User: The target is the pyocin activator protein PrtN: MSQVSTFFALLAEYSESEVPLADVCQKYFGLSPAKAAARAGRHALPIPAWRGGSQKSIWLISLKDLAEFIDKQRELAWREWRLVNS

The starting antibody Fv, with VH and VL each numbered sequentially, is: VH: QVQLVQSGAEVKKPGASVKVSCKASGYTFAFSFIHWVRQAPGQGLEWVGWINAYMGYTLYAQKFRGRVTMTRDTSISTAYMELSRLRSDDTAVYYCARKKFPIGVDKEGFDPWGRGTLVTVSS VL: QAVLTQPPSVSGAPGQRVTISCTGSSSNKGGDEDVHWYQQLPGTAPKLLIYENNKRASGVPDRFSGSKSGTSASLAITGLQAEDEADYYCQSHDDSTRGAVFGGGTQLTVL

The two are predicted to dock like this:
């Protein structure tokens, strides 16, 4: 486990409790912004996305939900690495 | 090998409930959606709903809202679909199918499918 | 609510080419919704053939191909073989229900 929580590391980078999906989708979902937006609209992302007060607002996701998702991916990757290298 | 193993066939009376299970193996169950699709004898495929195995959120087709409940238990990599107040026209094979989360390469098709669970509702 | 329309049946002789159409309605404005294709052999579960309009699933022979233009998608099978006799379904996203929608299915008969 890292000494710095993933949530606080993300908060240091993004400064807000929520983040534009377009800013994070390539790195964490492997999706272009256009594909990420399409998945958001059909509820097909790993974590919920929402728009602000209008249908033209950008898609947002919770920084906390993203941090938890990253931690889960890391936990499972570490387990697999240990099995292969033990 | 990635697979979904479903519970066995069920015979039910009208008004009863049925709960079908779908156990995943060969992949990370939590990083997927499980869709439920049914097929009445001689008929086509009909979407019932999905569950996000990671967060537990669900979406049901309007036809089934109020009668269907989808759940999952990530500790045993298993999804469940429960259908209540059964009618004879609920007789069908009920399939579960995986849609992967977009981690790395994006792939949105349903793959794999379970072999199906026949639910027969007869008086 | 979206509707995907497929012909109820198509047929062809061994070695021929057949196509199966899948025509969408209201939820697929501007042709943005991807179409996926499934093969269902008699007595078995559906199997993914083509995803995202034209990408072949693992293990699917290249004589199966998909295409999409606007609200119309097509599955093509060349070099038709007896084992291709099956039901074929297209599937897409239904924006009104926010879930999946399937075409009515097409029964392929190999003569």
């Amino acid at each position: 486990m890292s000494q710095v929580s993933t949530f606080f590391a993300l908060l240091a980078e993004y400064s807000e409790s929520e983040v534009p999906l377009a800013d994070v989708c390539q790195k964490y979902f492997g999706l272009s912004p256009a594909k990420a937006a399409a998945r958001a609209g059909r509820h097909a992302l790993p974590i919920p996305a929402w728009r602000g007060g209008s249908q033209k607002s950008i898609w947002l996701i919770s920084l906390k939900d993203l941090a938890e998702f990253i931690d889960k991916q890391r936990e499972l990757a570490w387990r697999e690495w240990r099995l292969v290298n033990s | 090998q990635v697979q979904l193993v479903q519970s066995g066939a069920e015979v039910k009376k009208p008004g009863a409930s049925v709960k079908v299970s779908c156990k995943a193996s060969g992949y990370t169950f939590a990083f997927s959606f499980i869709h439920w699709v049914r097929q009445a004898p001689g008929q086509g495929l009909e979407w019932v709903g999905w569950i996000n195995a990671y967060m537990g959120y669900t979406l049901y087709a309007q036809k089934f809202r109020g009668r269907v409940t989808m759940t999952r238990d990530t500790s045993i990599s298993t999804a469940y679909m429960e259908l209540s107040r059964l009618r004879s026209d609920d007789t069908a094979v009920y399939y579960c199918a995986r849609k992967k989360f977009p981690i790395g390469v994006d792939k949105e098709g349903f793959d794999p499918w379970g072999r199906g669970t026949l639910v027969t509702v007869s008086s | 609510q979206a509707v995907l329309t497929q012909p109820p049946s198509v047929s062809g002789a061994p070695g021929q080419r057949v196509t199966i159409s899948c025509t969408g309605s209201s939820s697929n404005k501007g042709g943005d919704e991807d179409v996926h294709w499934y093969q269902q052999l008699p007595g078995t579960a559906p199997k993914l053939l083509i995803y995202e309009n034209n990408k072949r699933a693992s293990g699917v022979p290249d004589r199966f191909s998909g295409s999409k233009s606007g609200t119309s998608a097509s599955l093509a099978i060349t070099g038709l073989q007896a084992e291709d006799e099956a039901d074929y379904y297209c599937q897409s996203h239904d924006d009104s229900t926010r879930g999946a929608v399937f075409g009515g299915g097409t029964q392929l008969t190999v003569l």

Expert: Every structure and binding outcome here comes from computation rather than experiment.

User: The first step is VH F101T, where the phenylalanine rests on target P46 and F69. True or false: it is predicted to outperform the starting design.

Expert: False, it is predicted to underperform, so the start remains the parent. No reliable binding pose emerges. Threonine is probably too small and polar for this hydrophobic patch.

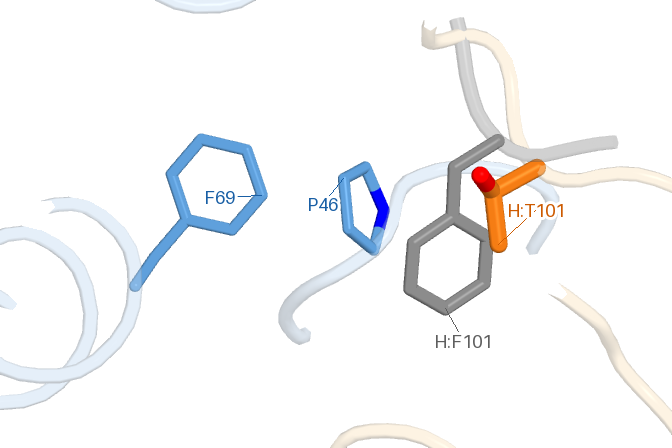
VH F101T beside target P46 and F69, with the old side chain gray, the new one orange and target residues blue. These views use one predicted model apiece and draw its polar contacts as dashes; the discussion ignores those that don't recur across predictions.

User: VL R98 lies against target H43 and hydrogen-bonds to it. Would I regret ordering R98N?

Expert: Probably; predicted binding gets worse. The complex is uncertain, but asparagine may be too short to reach H43.

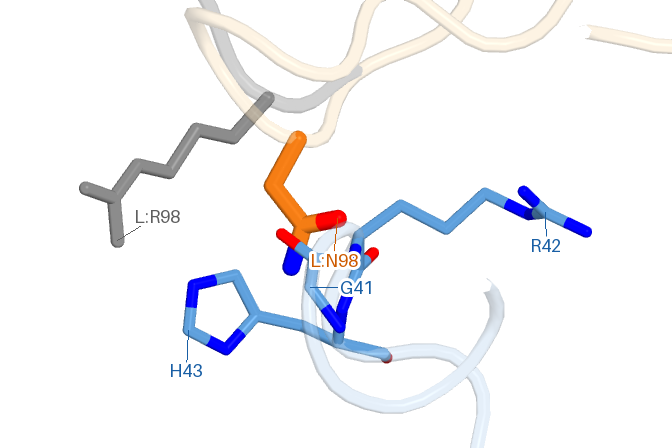
VL R98N, overlaid on the parent's pose, near target G41, R42 and H43.

User: VH N52 hydrogen-bonds to the backbone of target P46. Would N52K bind less or more avidly?

Expert: Less avidly, by prediction, with no dependable pose. A long, charged lysine likely cannot reproduce asparagine's close-range bond.

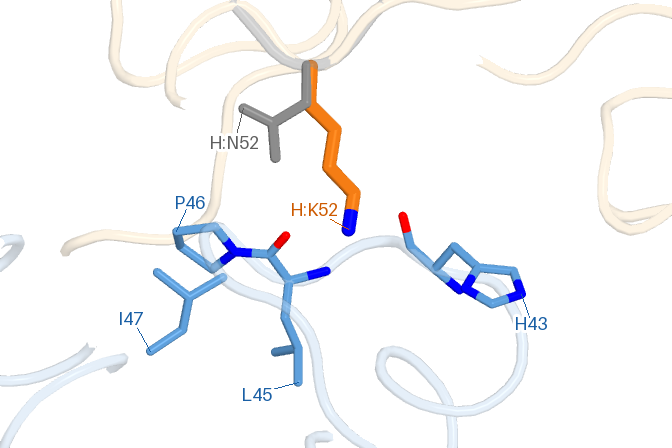
VH N52K, overlaid on the parent's pose, near target P46 and I47.

User: VH Y54 contacts target I47, F69 and K72 and bonds to the F69 backbone. Does Y54Q, with VL R98N at the H43 contact, weaken binding?

Expert: Yes, predicted binding is weaker, and the geometry is unresolved. R98N already hurts alone, so the cost of losing the tyrosine ring is unclear.

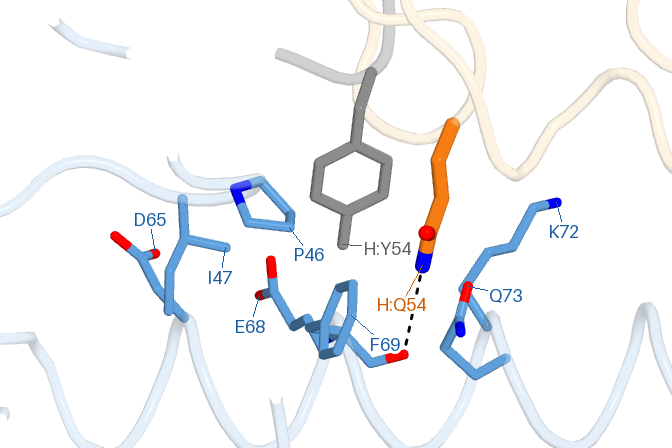
VH Y54Q near target I47, F69 and K72.

User: VH W50 sits against target H43, and VH P102 against L31, R39 and P46. Is W50Q plus P102Y a stronger binder or a weaker one?

Expert: A weaker one, as modelled, without a trustworthy pose. Losing tryptophan's broad face or proline's constraint on CDR-H3 could each explain it.

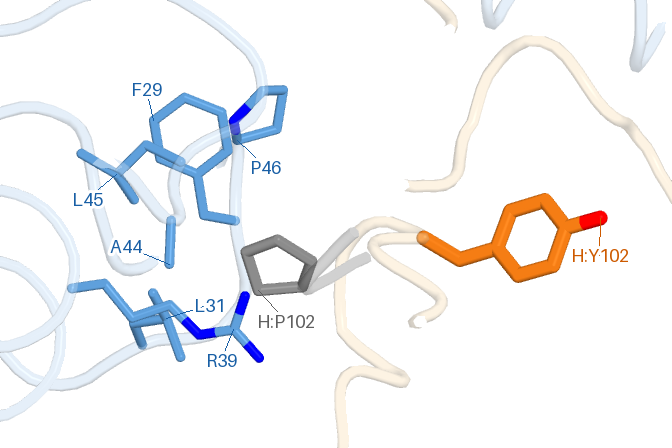
VH P102Y, overlaid on the parent's pose, near target L31, R39 and P46.

User: VH F31 meets target F69, K72, Q73 and L76, while VH G104 grazes F29 and G30. Hypothetically, would F31Y with G104F bind worse or better?

Expert: Worse, the prediction says, leaving the new contacts uncertain. The added hydroxyl may suit the helix poorly, or a ring replacing glycine may crowd the loop.

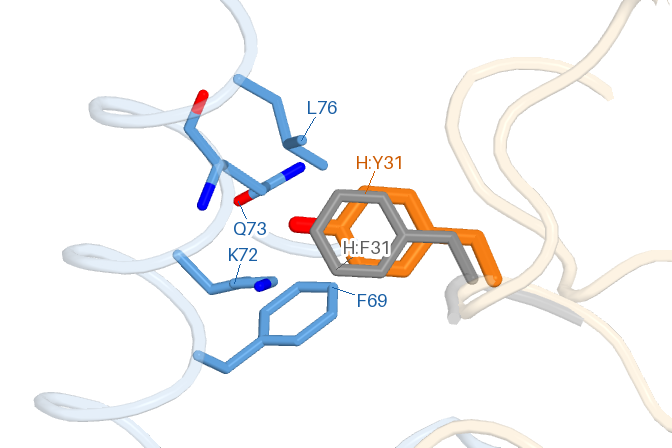
VH F31Y beside target F69, K72, Q73 and L76.

User: VH D106 touches target L31 and forms a salt bridge with R39; VL H93 leans on R42. True or false: D106Q with H93W would beat the parent.

Expert: False, it is expected to underperform. No clear pose emerges. Glutamine cannot keep the salt bridge, a plausible cost, though this step alone cannot separate the swaps.

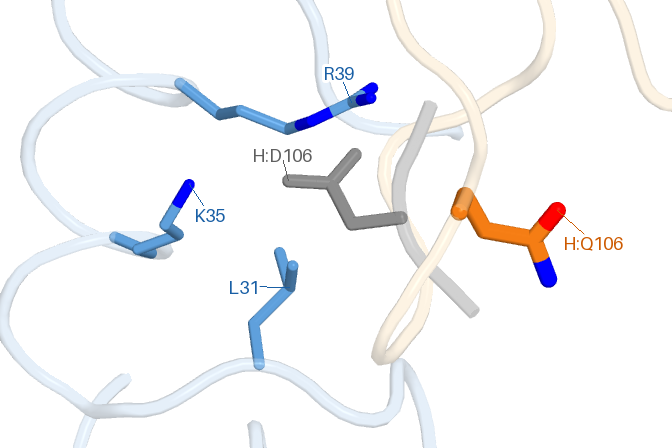
VH D106Q, overlaid on the parent's pose, near target L31, K35 and R39.

User: VH F31 and Y54 both press on target F69 and K72. Would I regret ordering F31W with Y54I?

Expert: Probably; computed binding gets worse, and the antibody's placement is unsure. Enlarging one ring while removing its neighbour may spoil their shared fit on the helix.

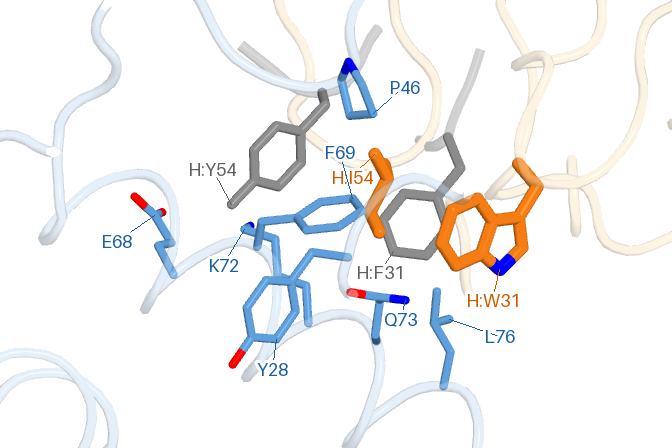
VH F31W and Y54I near target F69, K72, Q73 and L76.

User: VH E108 forms salt bridges with target R39 and R42, and VL R98 bonds to H43. Would E108Q with R98M bind less or more avidly?

Expert: Less avidly, in the model. With no settled pose, I can only infer that losing the charge pairing, the H43 bond or both is costly.

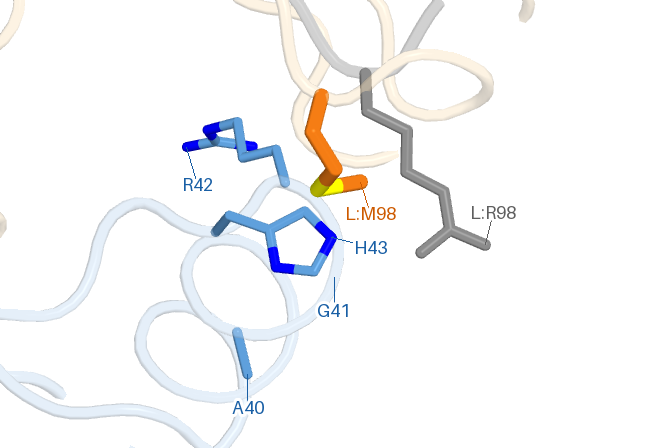
VL R98M, overlaid on the parent's pose, near target G41, R42 and H43.

User: VH F101 covers target P46 and F69, and VH D106 pairs with R39. Does F101Y with D106Q make a weaker binder?

Expert: Yes, weaker by prediction, with contacts too uncertain to read. A hydroxyl on a hydrophobic patch and a missing negative charge could both contribute.

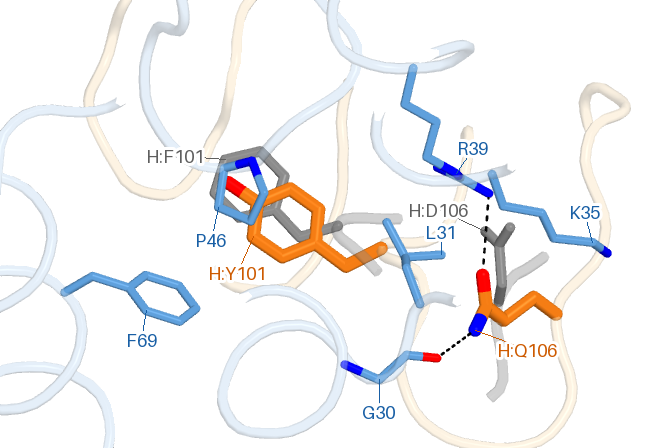
VH F101Y and D106Q near target K35, R39, P46 and F69.

User: VL H93 rests against target R42. Which describes H93W alone, stronger or weaker?

Expert: Stronger, as predicted, and it becomes the parent. W93 still meets R42, probably offering the arginine a broader aromatic face. VL R98 now touches R42 too, although VH T28 leaves L76, VH P102 leaves R39, and VH K99 nears the like-charged R39. Since H93W helps alone, D106Q looks responsible for their poor joint result.

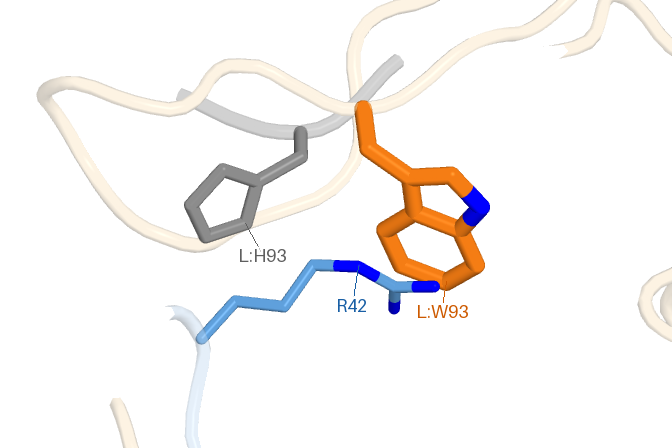
VL H93W beside target R42.

User: In this parent, VH Y57 grazes target P48, while VH D106 contacts L31 and pairs with R39. Would Y57Q with D106Y make binding worse or better?

Expert: Worse, according to the model. Q57 skims H43, and Y106 keeps L31 but loses the salt bridge. VH E108 stops packing against R39, while VH T28 regains L76. A looser hold on R39 is the likely cost, though neither swap is isolated.

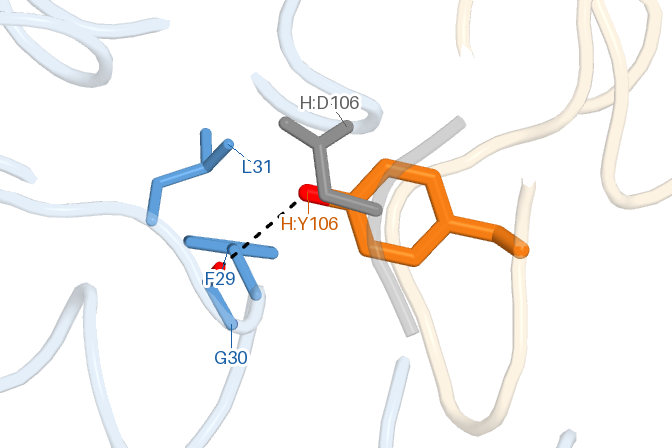
VH D106Y near target F29, G30 and L31, with the parent overlaid on the new pose.

User: VH K107 has no consistent target contact. VL R98 lies along target R42 and H43, bonding to H43 and the G41 backbone. True or false: K107N with R98Y would outperform the parent.

Expert: True, by a large predicted margin, and both swaps carry forward. Y98 spreads over G41, R42 and H43, and N107 brushes R39. VH P102 regains R39 and VH D106 packs against K35, though VH K99 nears R42. Shedding positive charge beside a basic surface may help, as may the ring, but the credit belongs to the pair.

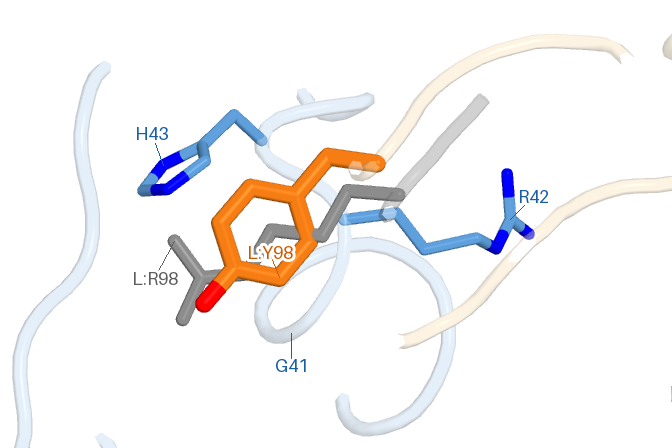
VL R98Y beside target G41, R42 and H43.

User: VH N52 bonds to the target P46 backbone, and VH D106 now pairs with both K35 and R39. Would I regret ordering N52P with D106N?

Expert: Probably; predicted binding gets far worse, with no credible pose. Proline cannot donate that hydrogen bond and asparagine cannot form salt bridges, so both anchors are probably lost.

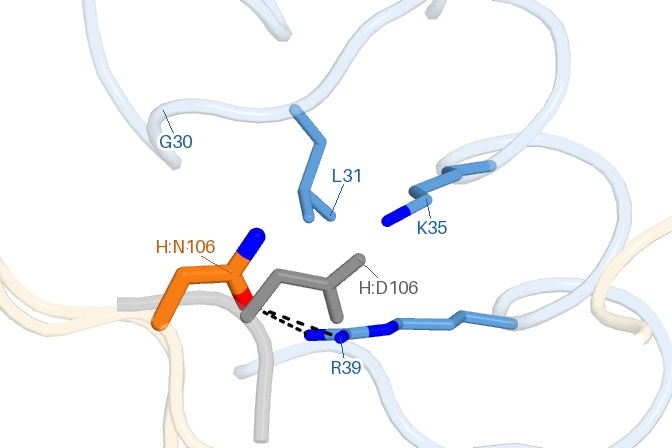
VH D106N near target L31, K35 and R39.

User: VH K100 only brushes target R39, and VL Y98 covers G41, R42 and H43. Would K100Q with Y98K bind less or more avidly?

Expert: More avidly, by prediction, making this the parent. Q100 still just brushes R39. K98 lies along R42 and H43 and hydrogen-bonds to the G41 backbone. That bond, reduced repulsion near R39, or both may explain the gain.

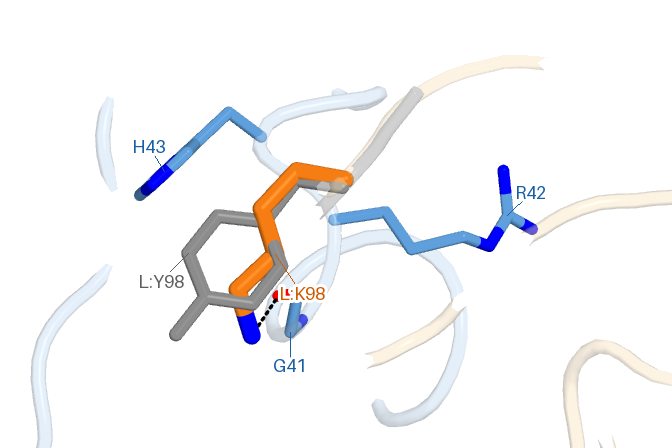
VL Y98K beside target G41, R42 and H43.

User: VH Y54 contacts target I47, F69 and K72, bonding to the F69 backbone, and VL W93 rests on R42. Does Y54W with W93D weaken binding?

Expert: Yes, predicted binding is far weaker. W54 meets E68, F69 and K72, giving up I47 and the hydrogen bond. D93 gains a salt bridge with R42 and VH K99 moves clear of R39, but VH P102 loses F29 and VL D34 loses its bridge to K35. The new charge pair apparently cannot offset the losses.

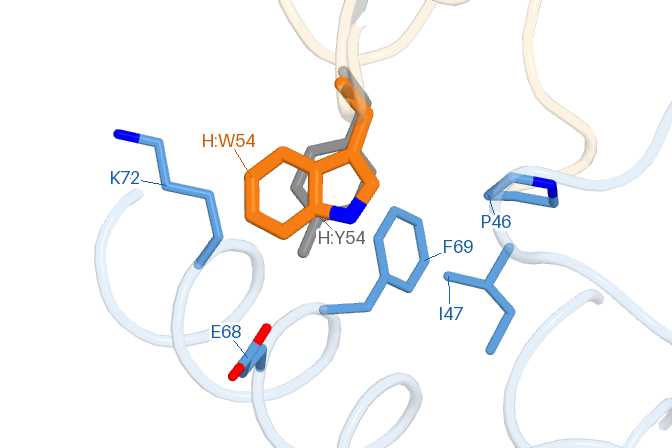
VH Y54W near target I47, E68, F69 and K72.

User: VH F101 sits on target P46 and F69. Is F101Y alone a stronger or weaker binder than the parent?

Expert: A far weaker one, as computed. Y101 touches the same residues and VH K99 moves away from R39, so the contacts do not explain the drop. Burying a hydroxyl without a partner is one possibility.

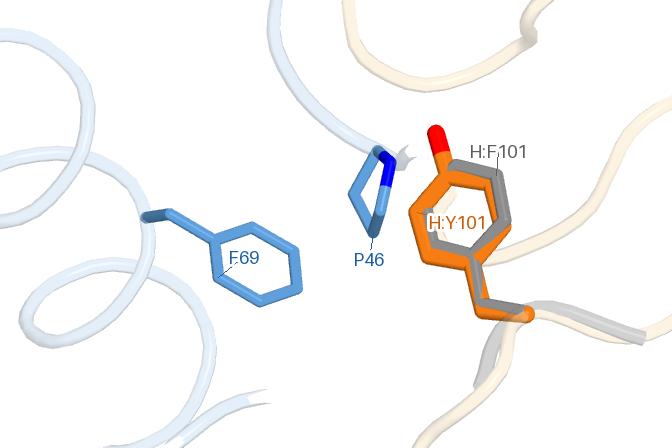
VH F101Y beside target P46 and F69.

User: VH N52 bonds to the target P46 backbone, and VL D34 pairs with K35. Hypothetically, would N52V with D34S bind worse or better?

Expert: Far worse, in the prediction, and no pose is dependable. Valine's side chain cannot hydrogen-bond and serine lacks the charge; either loss could matter.

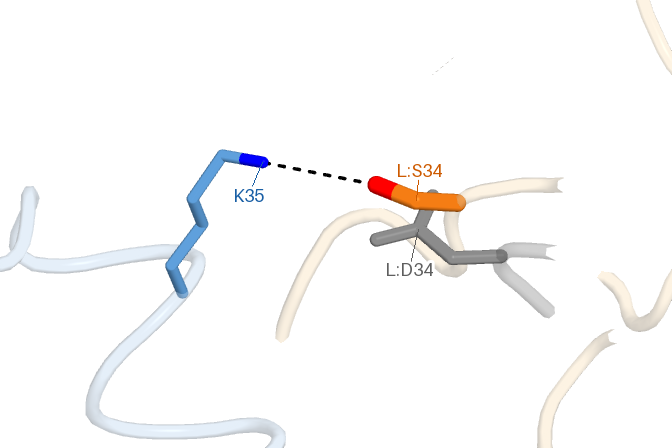
VL D34S near target K35.

User: Which design ranks best overall?

Expert: The one carrying VH K100Q and K107N with VL H93W and R98K, predicted to bind far better than the start: VH: QVQLVQSGAEVKKPGASVKVSCKASGYTFAFSFIHWVRQAPGQGLEWVGWINAYMGYTLYAQKFRGRVTMTRDTSISTAYMELSRLRSDDTAVYYCARKQFPIGVDNEGFDPWGRGTLVTVSS VL: QAVLTQPPSVSGAPGQRVTISCTGSSSNKGGDEDVHWYQQLPGTAPKLLIYENNKRASGVPDRFSGSKSGTSASLAITGLQAEDEADYYCQSWDDSTKGAVFGGGTQLTVL

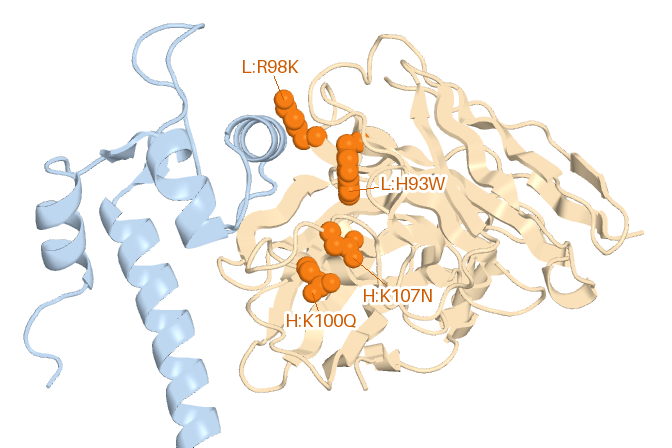
The final complex, with the target pale blue, the binder pale orange and side chains that differ from the start as orange spheres.

User: What does this target want from a binder?

Expert: The predictions favor hydrophobic packing around target P46, I47 and the F69 helix, supplied by VH F31, Y54, M55, F101, P102 and I103. The clearest preference is phenylalanine at VH 101, over both threonine and tyrosine. Compact, polar VH N52 adds a bond to the target backbone.

Facing target K35, R39 and R42, they favor acidic VH D106 and E108, accompanied by VL D34 and E52, with tryptophan at VL 93 against R42. Target H43 is met by aromatic VH W50 and by VL 98, where lysine, tyrosine or arginine seems to provide the reach asparagine lacks. Neutral residues at VH 100 and 107 look useful, though that evidence comes from paired swaps.

They disfavor neutralizing VH D106, replacing VH N52 and adding polarity at VH 101.